The target is a class II aldolase/adducin N-terminal domain-containing protein from the FCB group.

Target sequence: MVIQKWTAKMKPMQRPEFIETLKELNHLYRKHGRVVWSRVHNELYGGHVIFMERDFPDIQTLDTDETHSLEPDIFETKVRLLESVVPGSVVVTHYHAVDMA

Starting nanobody, numbered sequentially along the chain: QVQLVETGGGLVQTGGSLRLSCKASGRILDAYDMGWFRQAPGKERDFVAKIIGFTGRITYADSVKGRFTISRDNASNMVYLLMNNLKPEDTAVYYCAAAKYARGDYTEPESYDYWGQGTQVTVSS

A model of the two together, with the target as the first chain:
């Protein structure tokens, strides 16, 4: 399993707008058959860091999901989401899940 | 809605290195999928590298893997192409491109909505 983790620093007072826009983005992702963002977390103490994750069975599925066709509603929603975060603060990392079972 | 300007081209000997820069203006760069293409004399525009705007996933053409590196600085709206171990067959005009919407696999020029004017890279023997 491959995990894509998206992390950013929130602009002041923008958390409610970010969450509302992310719910809209996930709605659009479902509409277009894309893997949605889940496990949305805020930093517990101190900073304004937020992160979200999505899971894929393998790297090929992730690559296919990211090459989706024309989706103007998704683009505009991503722009609105990005307006809630500090420019340059987005970090995306990819992990292989370790089987602990 | 976005304007792209490439810089950093020039003349370099075989085995040399160059770094191309693409300055984007307009909307937030990390919303756009960005690519580098090149066009040799008498040939069509060929895919070099791309970076997915929202997630930062990177893909290279097989001919440049291990030699070229695409990167970006979203704070300054810059996309870079570091080209190492250059060969005469890398001689081309290099174009920066941006896409609002995915169309196919992103390796076709038709998938990109905005283009820079290009910068010449010449690799001598």
């Amino acid at each position: 399993m491959v995990i894509q983790k998206w992390t950013a620093k929130m602009k002041p007072m923008q958390r409610p707008e970010f969450i509302e826009t992310l719910k809209e983005l996930n709605h659009l992702y479902r509409k277009h058959g894309r893997v949605v963002w889940s496990r949305v977390h805020n930093e517990l103490y101190g900073g304004h860091v937020i992160f979200m994750e999505r899971d894929f069975p393998d790297i090929q599925t992730l690559d296919t999901d990211e090459t989706h066709s024309l989706e103007p509603d998704i683009f505009e929603t991503k722009v609105r989401l990005l307006e809630s975060v500090v420019p340059g603060s987005v970090v995306v990392t990819h992990y292989h899940a370790v089987d602990m079972a | 809605q976005v304007q792209l300007v490439e810089t950093g081209g020039g003349l370099v000997q075989t085995g040399g290195s160059l770094r191309l820069s693409c300055k984007a203006s307009g909307r937030i760069l990390d919303a756009y999928d960005m690519g580098w293409f090149r066009q040799a004399p008498g040939k069509e525009r060929d895919f070099v590298a791309k970076i997915i705007g929202f997630t930062g996933r990177i893909t290279y053409a097989d001919s440049v893997k291990g030699r070229f590196t695409i990167s970006r600085d979203n704070a300054s709206n810059m996309v870079y192409l570091l080209m190492n171990n250059l060969k005469p067959e890398d001689t081309a005009v290099y174009y920066c491109a941006a896409a609002k919407y995915a169309r196919g696999d992103y390796t076709e020029p038709e998938s990109y909505d905005y283009w820079g004017q290009g910068t010449q890279v010449t690799v001598s023997s």

Every structure and binding outcome here is computed, and none has been measured.

The first trial is D105L, at a CDR3 aspartate that only grazes the target's T67. The binder bearing it is predicted to stick about as well as the starting design, which remains the running best. The leucine finds no steady partner, and the small shifts elsewhere in the interface seem to cancel.

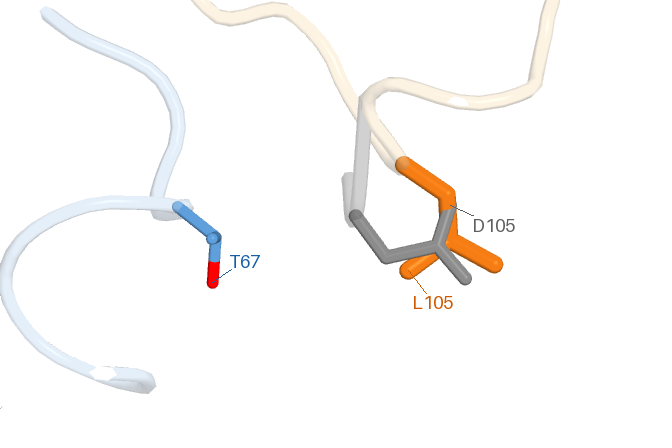
D105L beside the target's T67, with the old side chain gray, the new one orange and target residues blue. Throughout, dashed lines are the polar contacts of just the one model drawn; some don't hold up in repeat predictions, and the text doesn't count them.

Next comes R57F+A102S. In CDR2, R57 lies against the target's L62, E66 and H94 and forms salt bridges with D63 and E66, while A102 in CDR3 makes a backbone hydrogen bond to the target's L70. Binding rises, per the model, and this becomes the running best. F57 gives up the salt bridges and packs against the target's L62, D63 and E66, and S102 only brushes L70. A ring may suit this partly nonpolar patch better than a flexible arginine, though the two mutations cannot be credited separately.

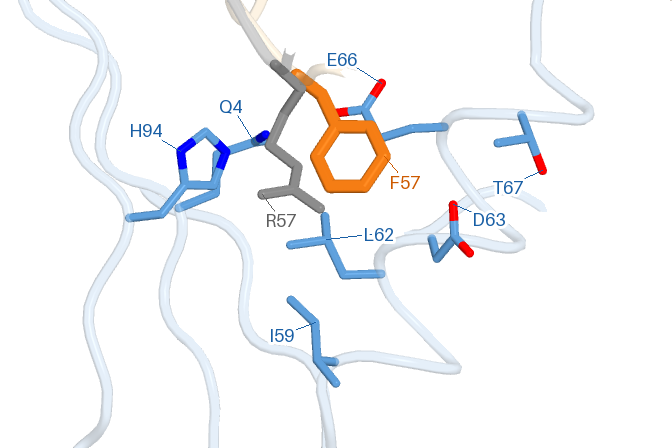
R57F among the target's I59, L62, D63, E66 and H94.

In D30N+K50R+S102D+Y106A, the binder's D30 starts against the target's L82, S102 near L70 and Y106 against T67, while K50 has no steady partner. Relative to the running best, this variant is predicted to bind worse. N30 keeps its contact, R50 skims the target's D63 and T67, and A106 loses touch. D102 meets the target's S69 and restores the backbone bond to L70, but puts a negative charge close to E71. That repulsion and the lost tyrosine packing are both plausible costs.

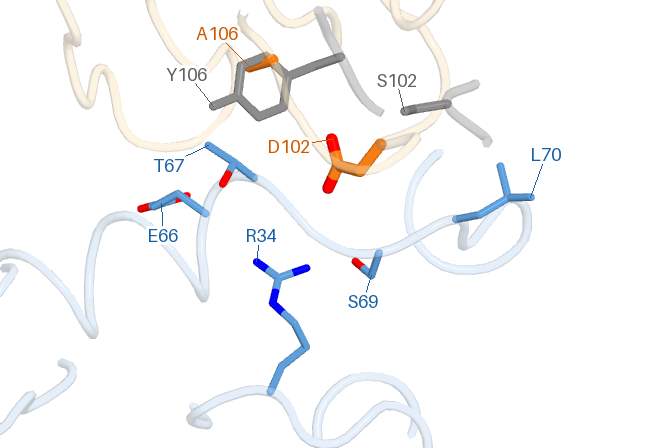
S102D and Y106A near the target's E66, T67, S69 and L70.

E108S changes a CDR3 glutamate that has no lasting contact with the target. The mutation is predicted to be neutral for binding and is not kept. The serine makes no contact either, so this charge appears dispensable.

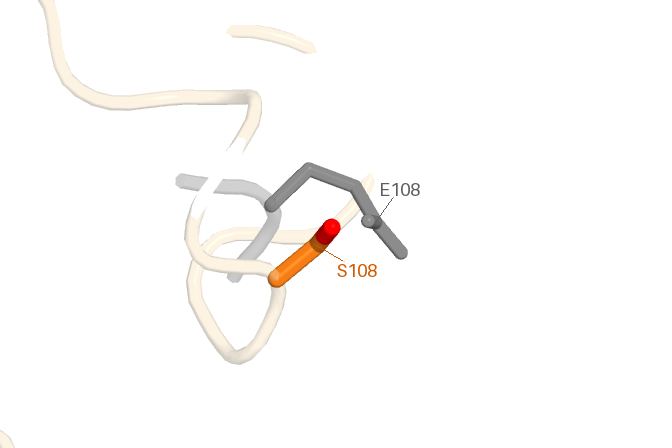
E108S, with no target residue close enough to draw.

F54Y+R103Y pairs two very different sites. F54 in CDR2 sits in a pocket formed by the target's W6, L25, W37, M52, K78, L81 and L82, with a backbone hydrogen bond to W6, whereas R103 in CDR3 touches nothing steadily. This binder is predicted to stick far worse than the running best. The model cannot place it reliably, so there are no new contacts to read. Suspicion falls on the pocket, but this pair alone cannot settle that.

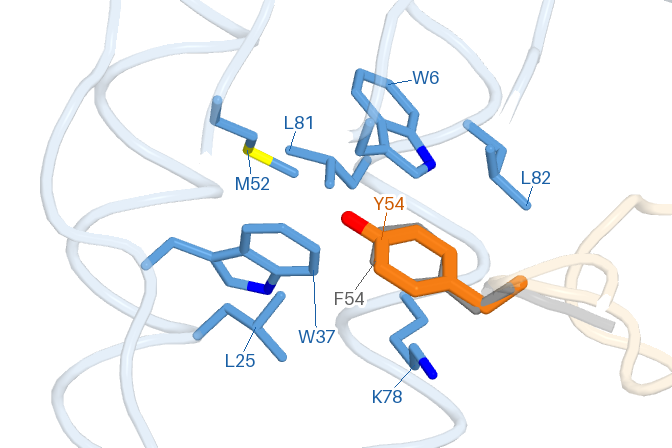
F54Y with the target's W6, L25, W37, M52, K78, L81 and L82.

Y106L replaces the CDR3 tyrosine that rests on the target's T67. Modelled binding holds steady, and the running best is unchanged. The leucine also packs on T67 and adds a backbone hydrogen bond to it. The binder's K50 gains a hydrogen bond to the same threonine, and its F57 reaches the target's I59 and H94, yet these extra contacts bring no clear advantage.

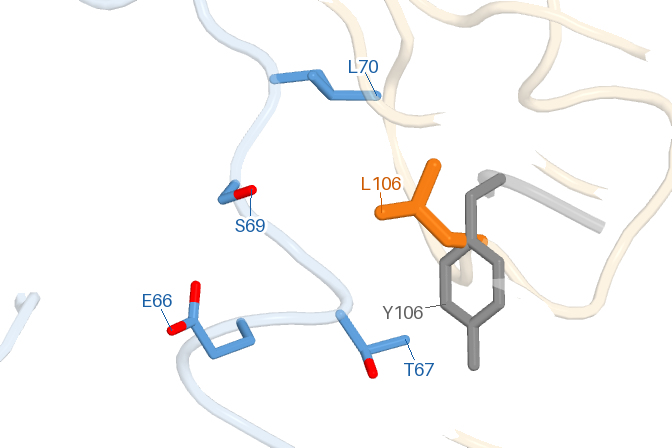
Y106L near the target's E66, T67, S69 and L70.

R103M, on its own, removes the CDR3 arginine with no steady partner. The variant is expected to bind worse than the running best. The methionine lightly touches the target's S69 and L70, which does not explain the loss. Perhaps the arginine's charge helps from a distance, since this stretch of the target carries D63, E66 and E71.

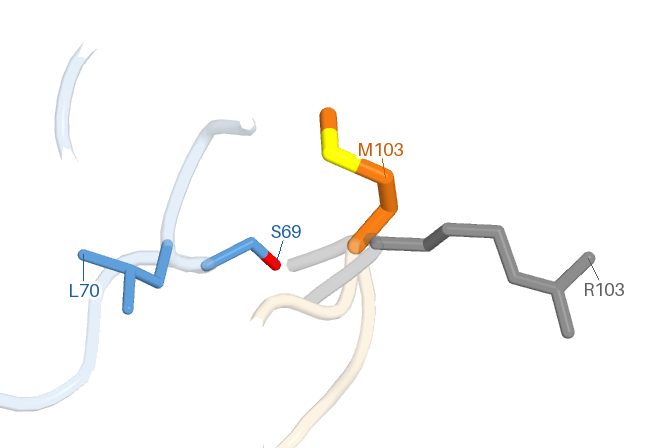
R103M beside the target's S69 and L70.

F54Y is then tried alone, on the ring enclosed by the target's W6, W37, M52 and their neighbors. It is predicted to be strongly unfavorable for binding, and again no dependable placement emerges. One added hydroxyl is therefore enough to produce a loss like that of the earlier pair. The likely reason is a snug, mostly nonpolar pocket with neither room nor a hydrogen-bonding partner for it.

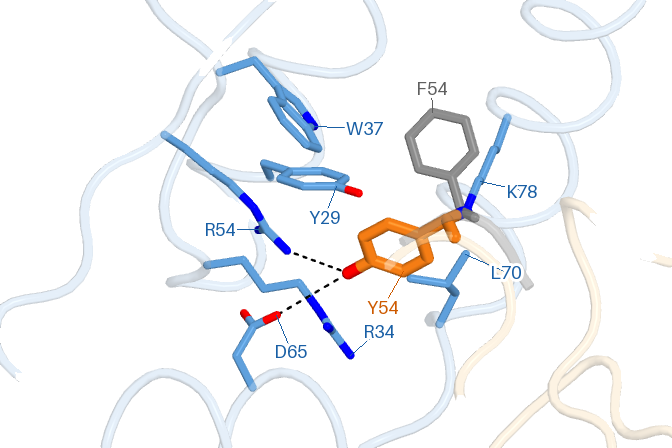
F54Y with target residues including Y29, R34, W37, L70 and K78.

D30W puts a large aromatic in CDR1, where the aspartate leans on the target's L82. The binder bearing it is expected to stick about as well as the running best, and it is not carried forward. The tryptophan keeps L82 and spreads over the target's V85, P87 and V90. This edge of the site evidently has room for bulk without rewarding it.

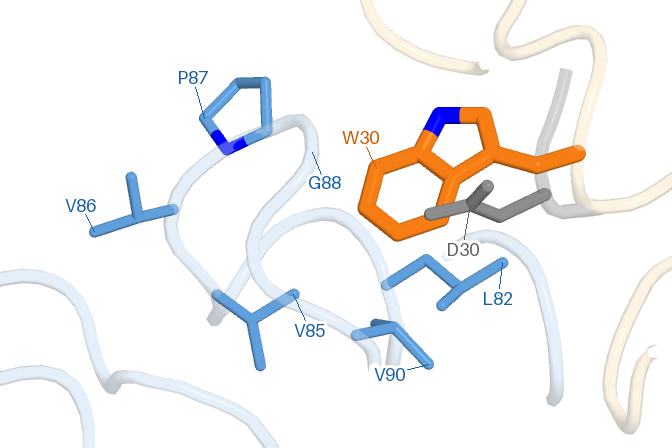
D30W against the target's L82, V85, P87 and V90.

F57Q exchanges the CDR2 ring lying on the target's L62, D63 and E66 for a polar amide. Predicted binding drops. The glutamine hydrogen bonds to D63 and still packs against E66, but leaves L62. With this position now isolated, the inference is that nonpolar coverage is worth more here than an exposed hydrogen bond.

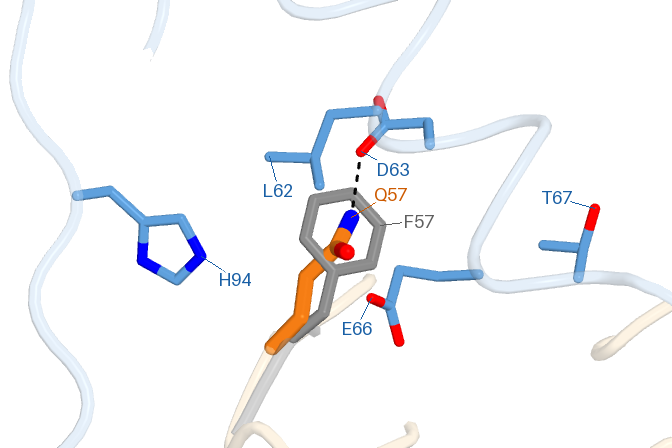
F57Q near the target's L62, D63, E66 and H94.

R27K+F54M+F57P+K100I reaches into all three CDRs. Beforehand, R27 grazes the target's E83, F54 fills the pocket by W6 and W37, F57 covers L62, D63 and E66, and K100 lies against F75. Relative to the running best, this is predicted to bind far worse, and the model finds no convincing arrangement for the complex. Losing both CDR2 rings is the obvious suspect, and proline could also distort that loop, but no single mutation can be blamed.

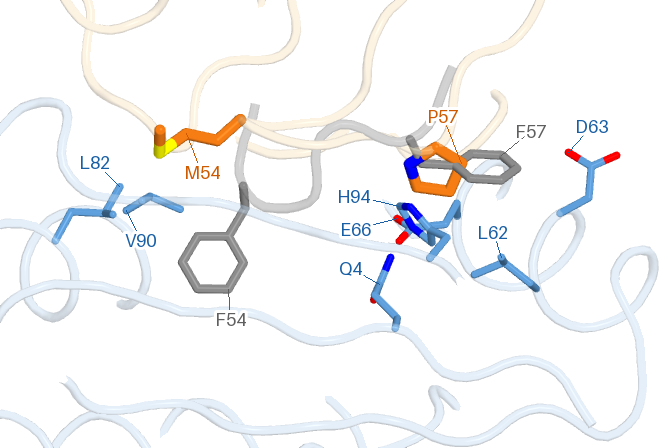
F54M and F57P, with the variant laid onto the earlier design's pose, near the target's Q4, L62, D63, E66, L82 and H94.

S111D adds a negative charge at a CDR3 position out of steady contact with the target. It is predicted to be favorable for binding and becomes the running best. The aspartate makes no contact itself, but the binder's F57 now also packs on the target's I59 and H94, and its S102 hydrogen bonds to the backbone of T67. An indirect effect on loop shape is possible. Still, F57 gained those same contacts with Y106L to no benefit, so they are an incomplete explanation.

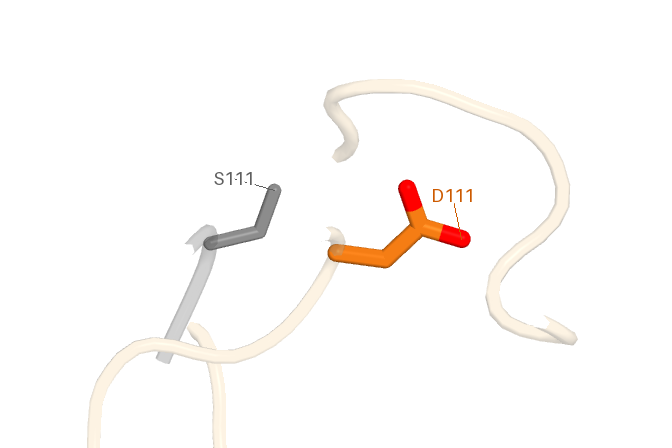
S111D, with no target residue near enough to show.

D105S+Y106S shrinks two adjacent CDR3 residues, each now only just touching the target's T67. The binder bearing them is predicted to stick worse than the running best. S105 has no steady partner and S106 still skims T67. The binder's S102 shifts its hydrogen bond from the backbone of the target's T67 to that of E66, and F57 loses the target's I59. The serines may support the loop less well, although their separate effects are unknown.

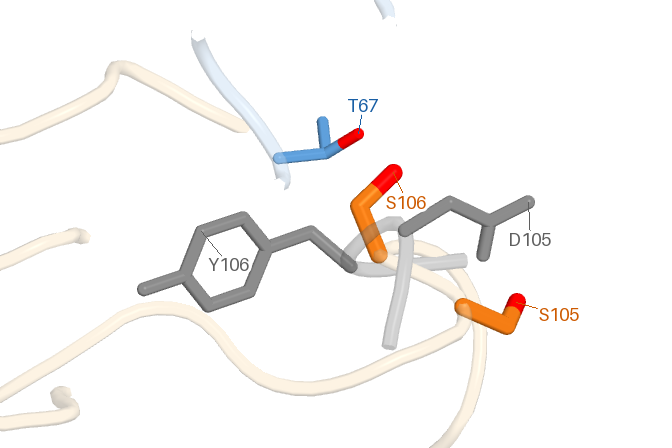
Y106S and D105S beside the target's T67.

In T59N+R103L, the binder's T59 in CDR2 starts in glancing contact with the target's D63, and R103 with L70. Binding falls steeply, per the model. N59 hydrogen bonds to D63, L103 brushes the target's S69, and the binder's S102 regains the backbone bond to L70. Meanwhile the binder's I52 comes off the target's E66, and F57 comes off I59 and H94. Replacing R103 with a nonpolar residue has already hurt once, but T59N may share the responsibility.

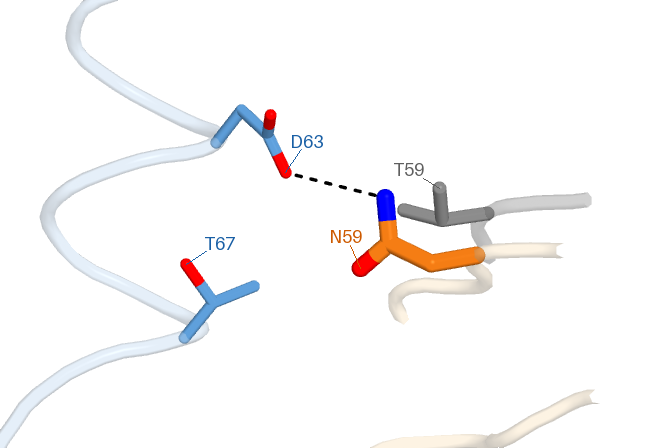
T59N near the target's D63 and T67.

D30E+Y32H+I52V+G104E alters binder residues that rest on the target's L82, F75 and E66 and lightly touch T67, respectively. Relative to the running best, it is expected to bind far worse. E30 reaches the target's loop, hydrogen bonding to the backbone of G88, S89 and V90, and E104 grazes T67 and H68. H32 and V52 keep only a slight hold on their partners, while the binder's I28, A31 and F57 lose the target's L82, F75 and I59, respectively. The binder seems to shift toward that loop at the expense of its packing on the helices.

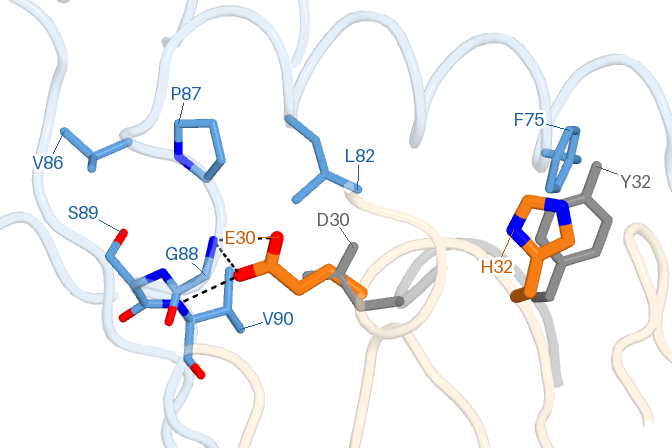
D30E and Y32H with the target's F75, L82, G88, S89 and V90.

F54V puts a small branched side chain in place of the ring held among the target's W6, W37, M52, L81 and L82. It is computed to be strongly unfavorable for binding, with no trustworthy docked structure. Valine is nonpolar but would leave much of the pocket empty. Taken with tyrosine, this suggests that the pocket selects for size and shape as well as hydrophobicity.

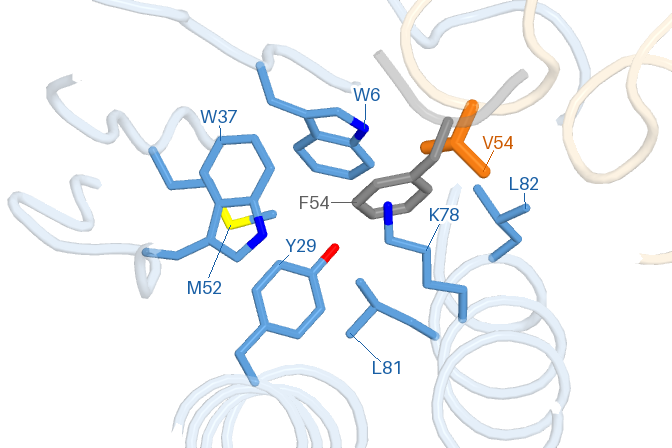
F54V among the target's W6, W37, M52, K78, L81 and L82.

Y106L is tried again, now alongside D111, where the tyrosine only skims the target's T67. This binder is predicted to stick worse than the running best. The leucine packs against T67, so the contacts offer no explanation. A mutation that was neutral earlier evidently depends on the rest of the loop.

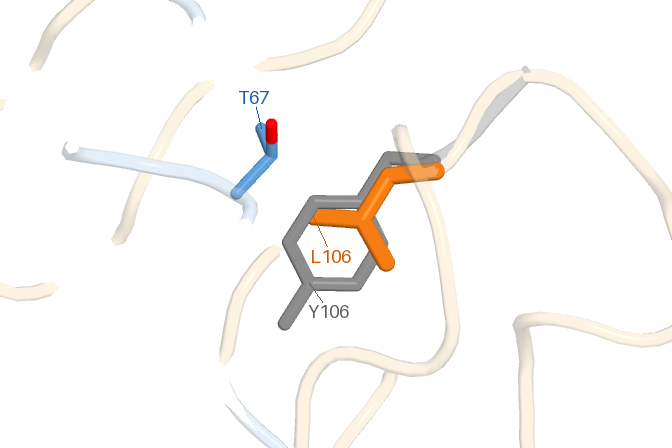
Y106L beside the target's T67.

L29I+D33N+A99G+Y106L combines that same substitution near the target's T67 with mutations at two CDR1 positions and one CDR3 position that have no steady contact. Modelled binding rises, and this becomes the running best. I29, N33 and G99 stay off the target, but L106 now packs on the target's L70. The binder's Y101 gains packing on the target's F75, and S102 trades its bond to T67 for the backbone bond to L70, while F54 loses touch with L25. Since Y106L alone hurt in this background, one or more of its companions presumably helps reseat CDR3, though which is unknown.

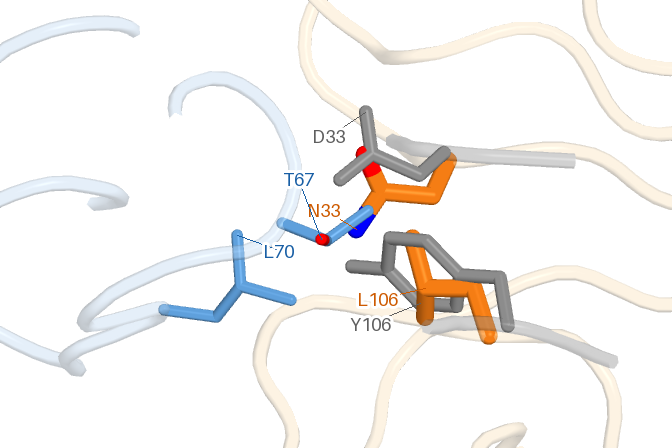
Y106L and D33N, shown with the target's T67 and L70.

This is the best design overall, carrying L29I+D33N+R57F+A99G+A102S+Y106L+S111D. It is predicted to bind far better than the starting nanobody, with a confidently modelled interface.

Final sequence: QVQLVETGGGLVQTGGSLRLSCKASGRIIDAYNMGWFRQAPGKERDFVAKIIGFTGFITYADSVKGRFTISRDNASNMVYLLMNNLKPEDTAVYYCAAGKYSRGDLTEPEDYDYWGQGTQVTVSS

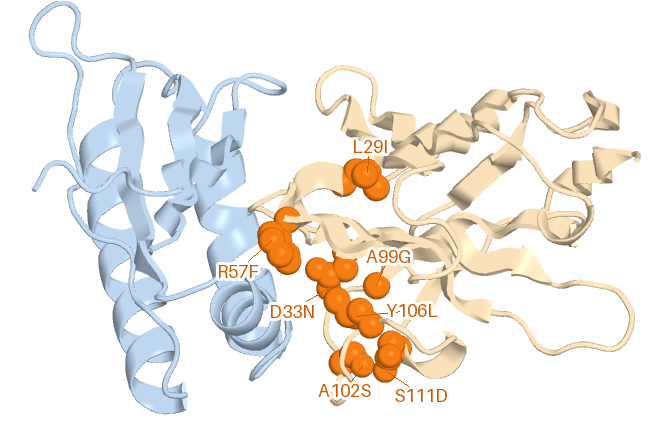
The final complex, with the target pale blue, the binder pale orange and the side chains that differ from the start as orange spheres.

Above all, the predictions favor phenylalanine at binder position 54, filling the pocket of the target's W6, W37, M52, K78, L81 and L82. Next to it, the binder's T55 hydrogen bonds to the target's E66, and position 57 does best with a nonpolar ring across the target's I59, L62, D63, E66 and H94. The favored design also gathers its A31, Y32, K100 and Y101 around the target's F75, lays I28 on the helix bearing V79 and L82, and pairs R27 with E83, though none of these is tested alone. At the target's L70, it offers a backbone hydrogen bond from position 102 and a leucine at 106, the leucine paying off only in combination.

The models also favor keeping the binder's R103 and D111, despite their scant direct contact, while positions 30, 105 and 108 tolerate the single mutations tried. They argue against tyrosine or valine at 54, glutamine at 57 and, less certainly, an acid at 102 near the target's E71 or a very small side chain at 106. Extra hydrogen bonds at the rim do not improve predicted binding when they come at the cost of the central packing.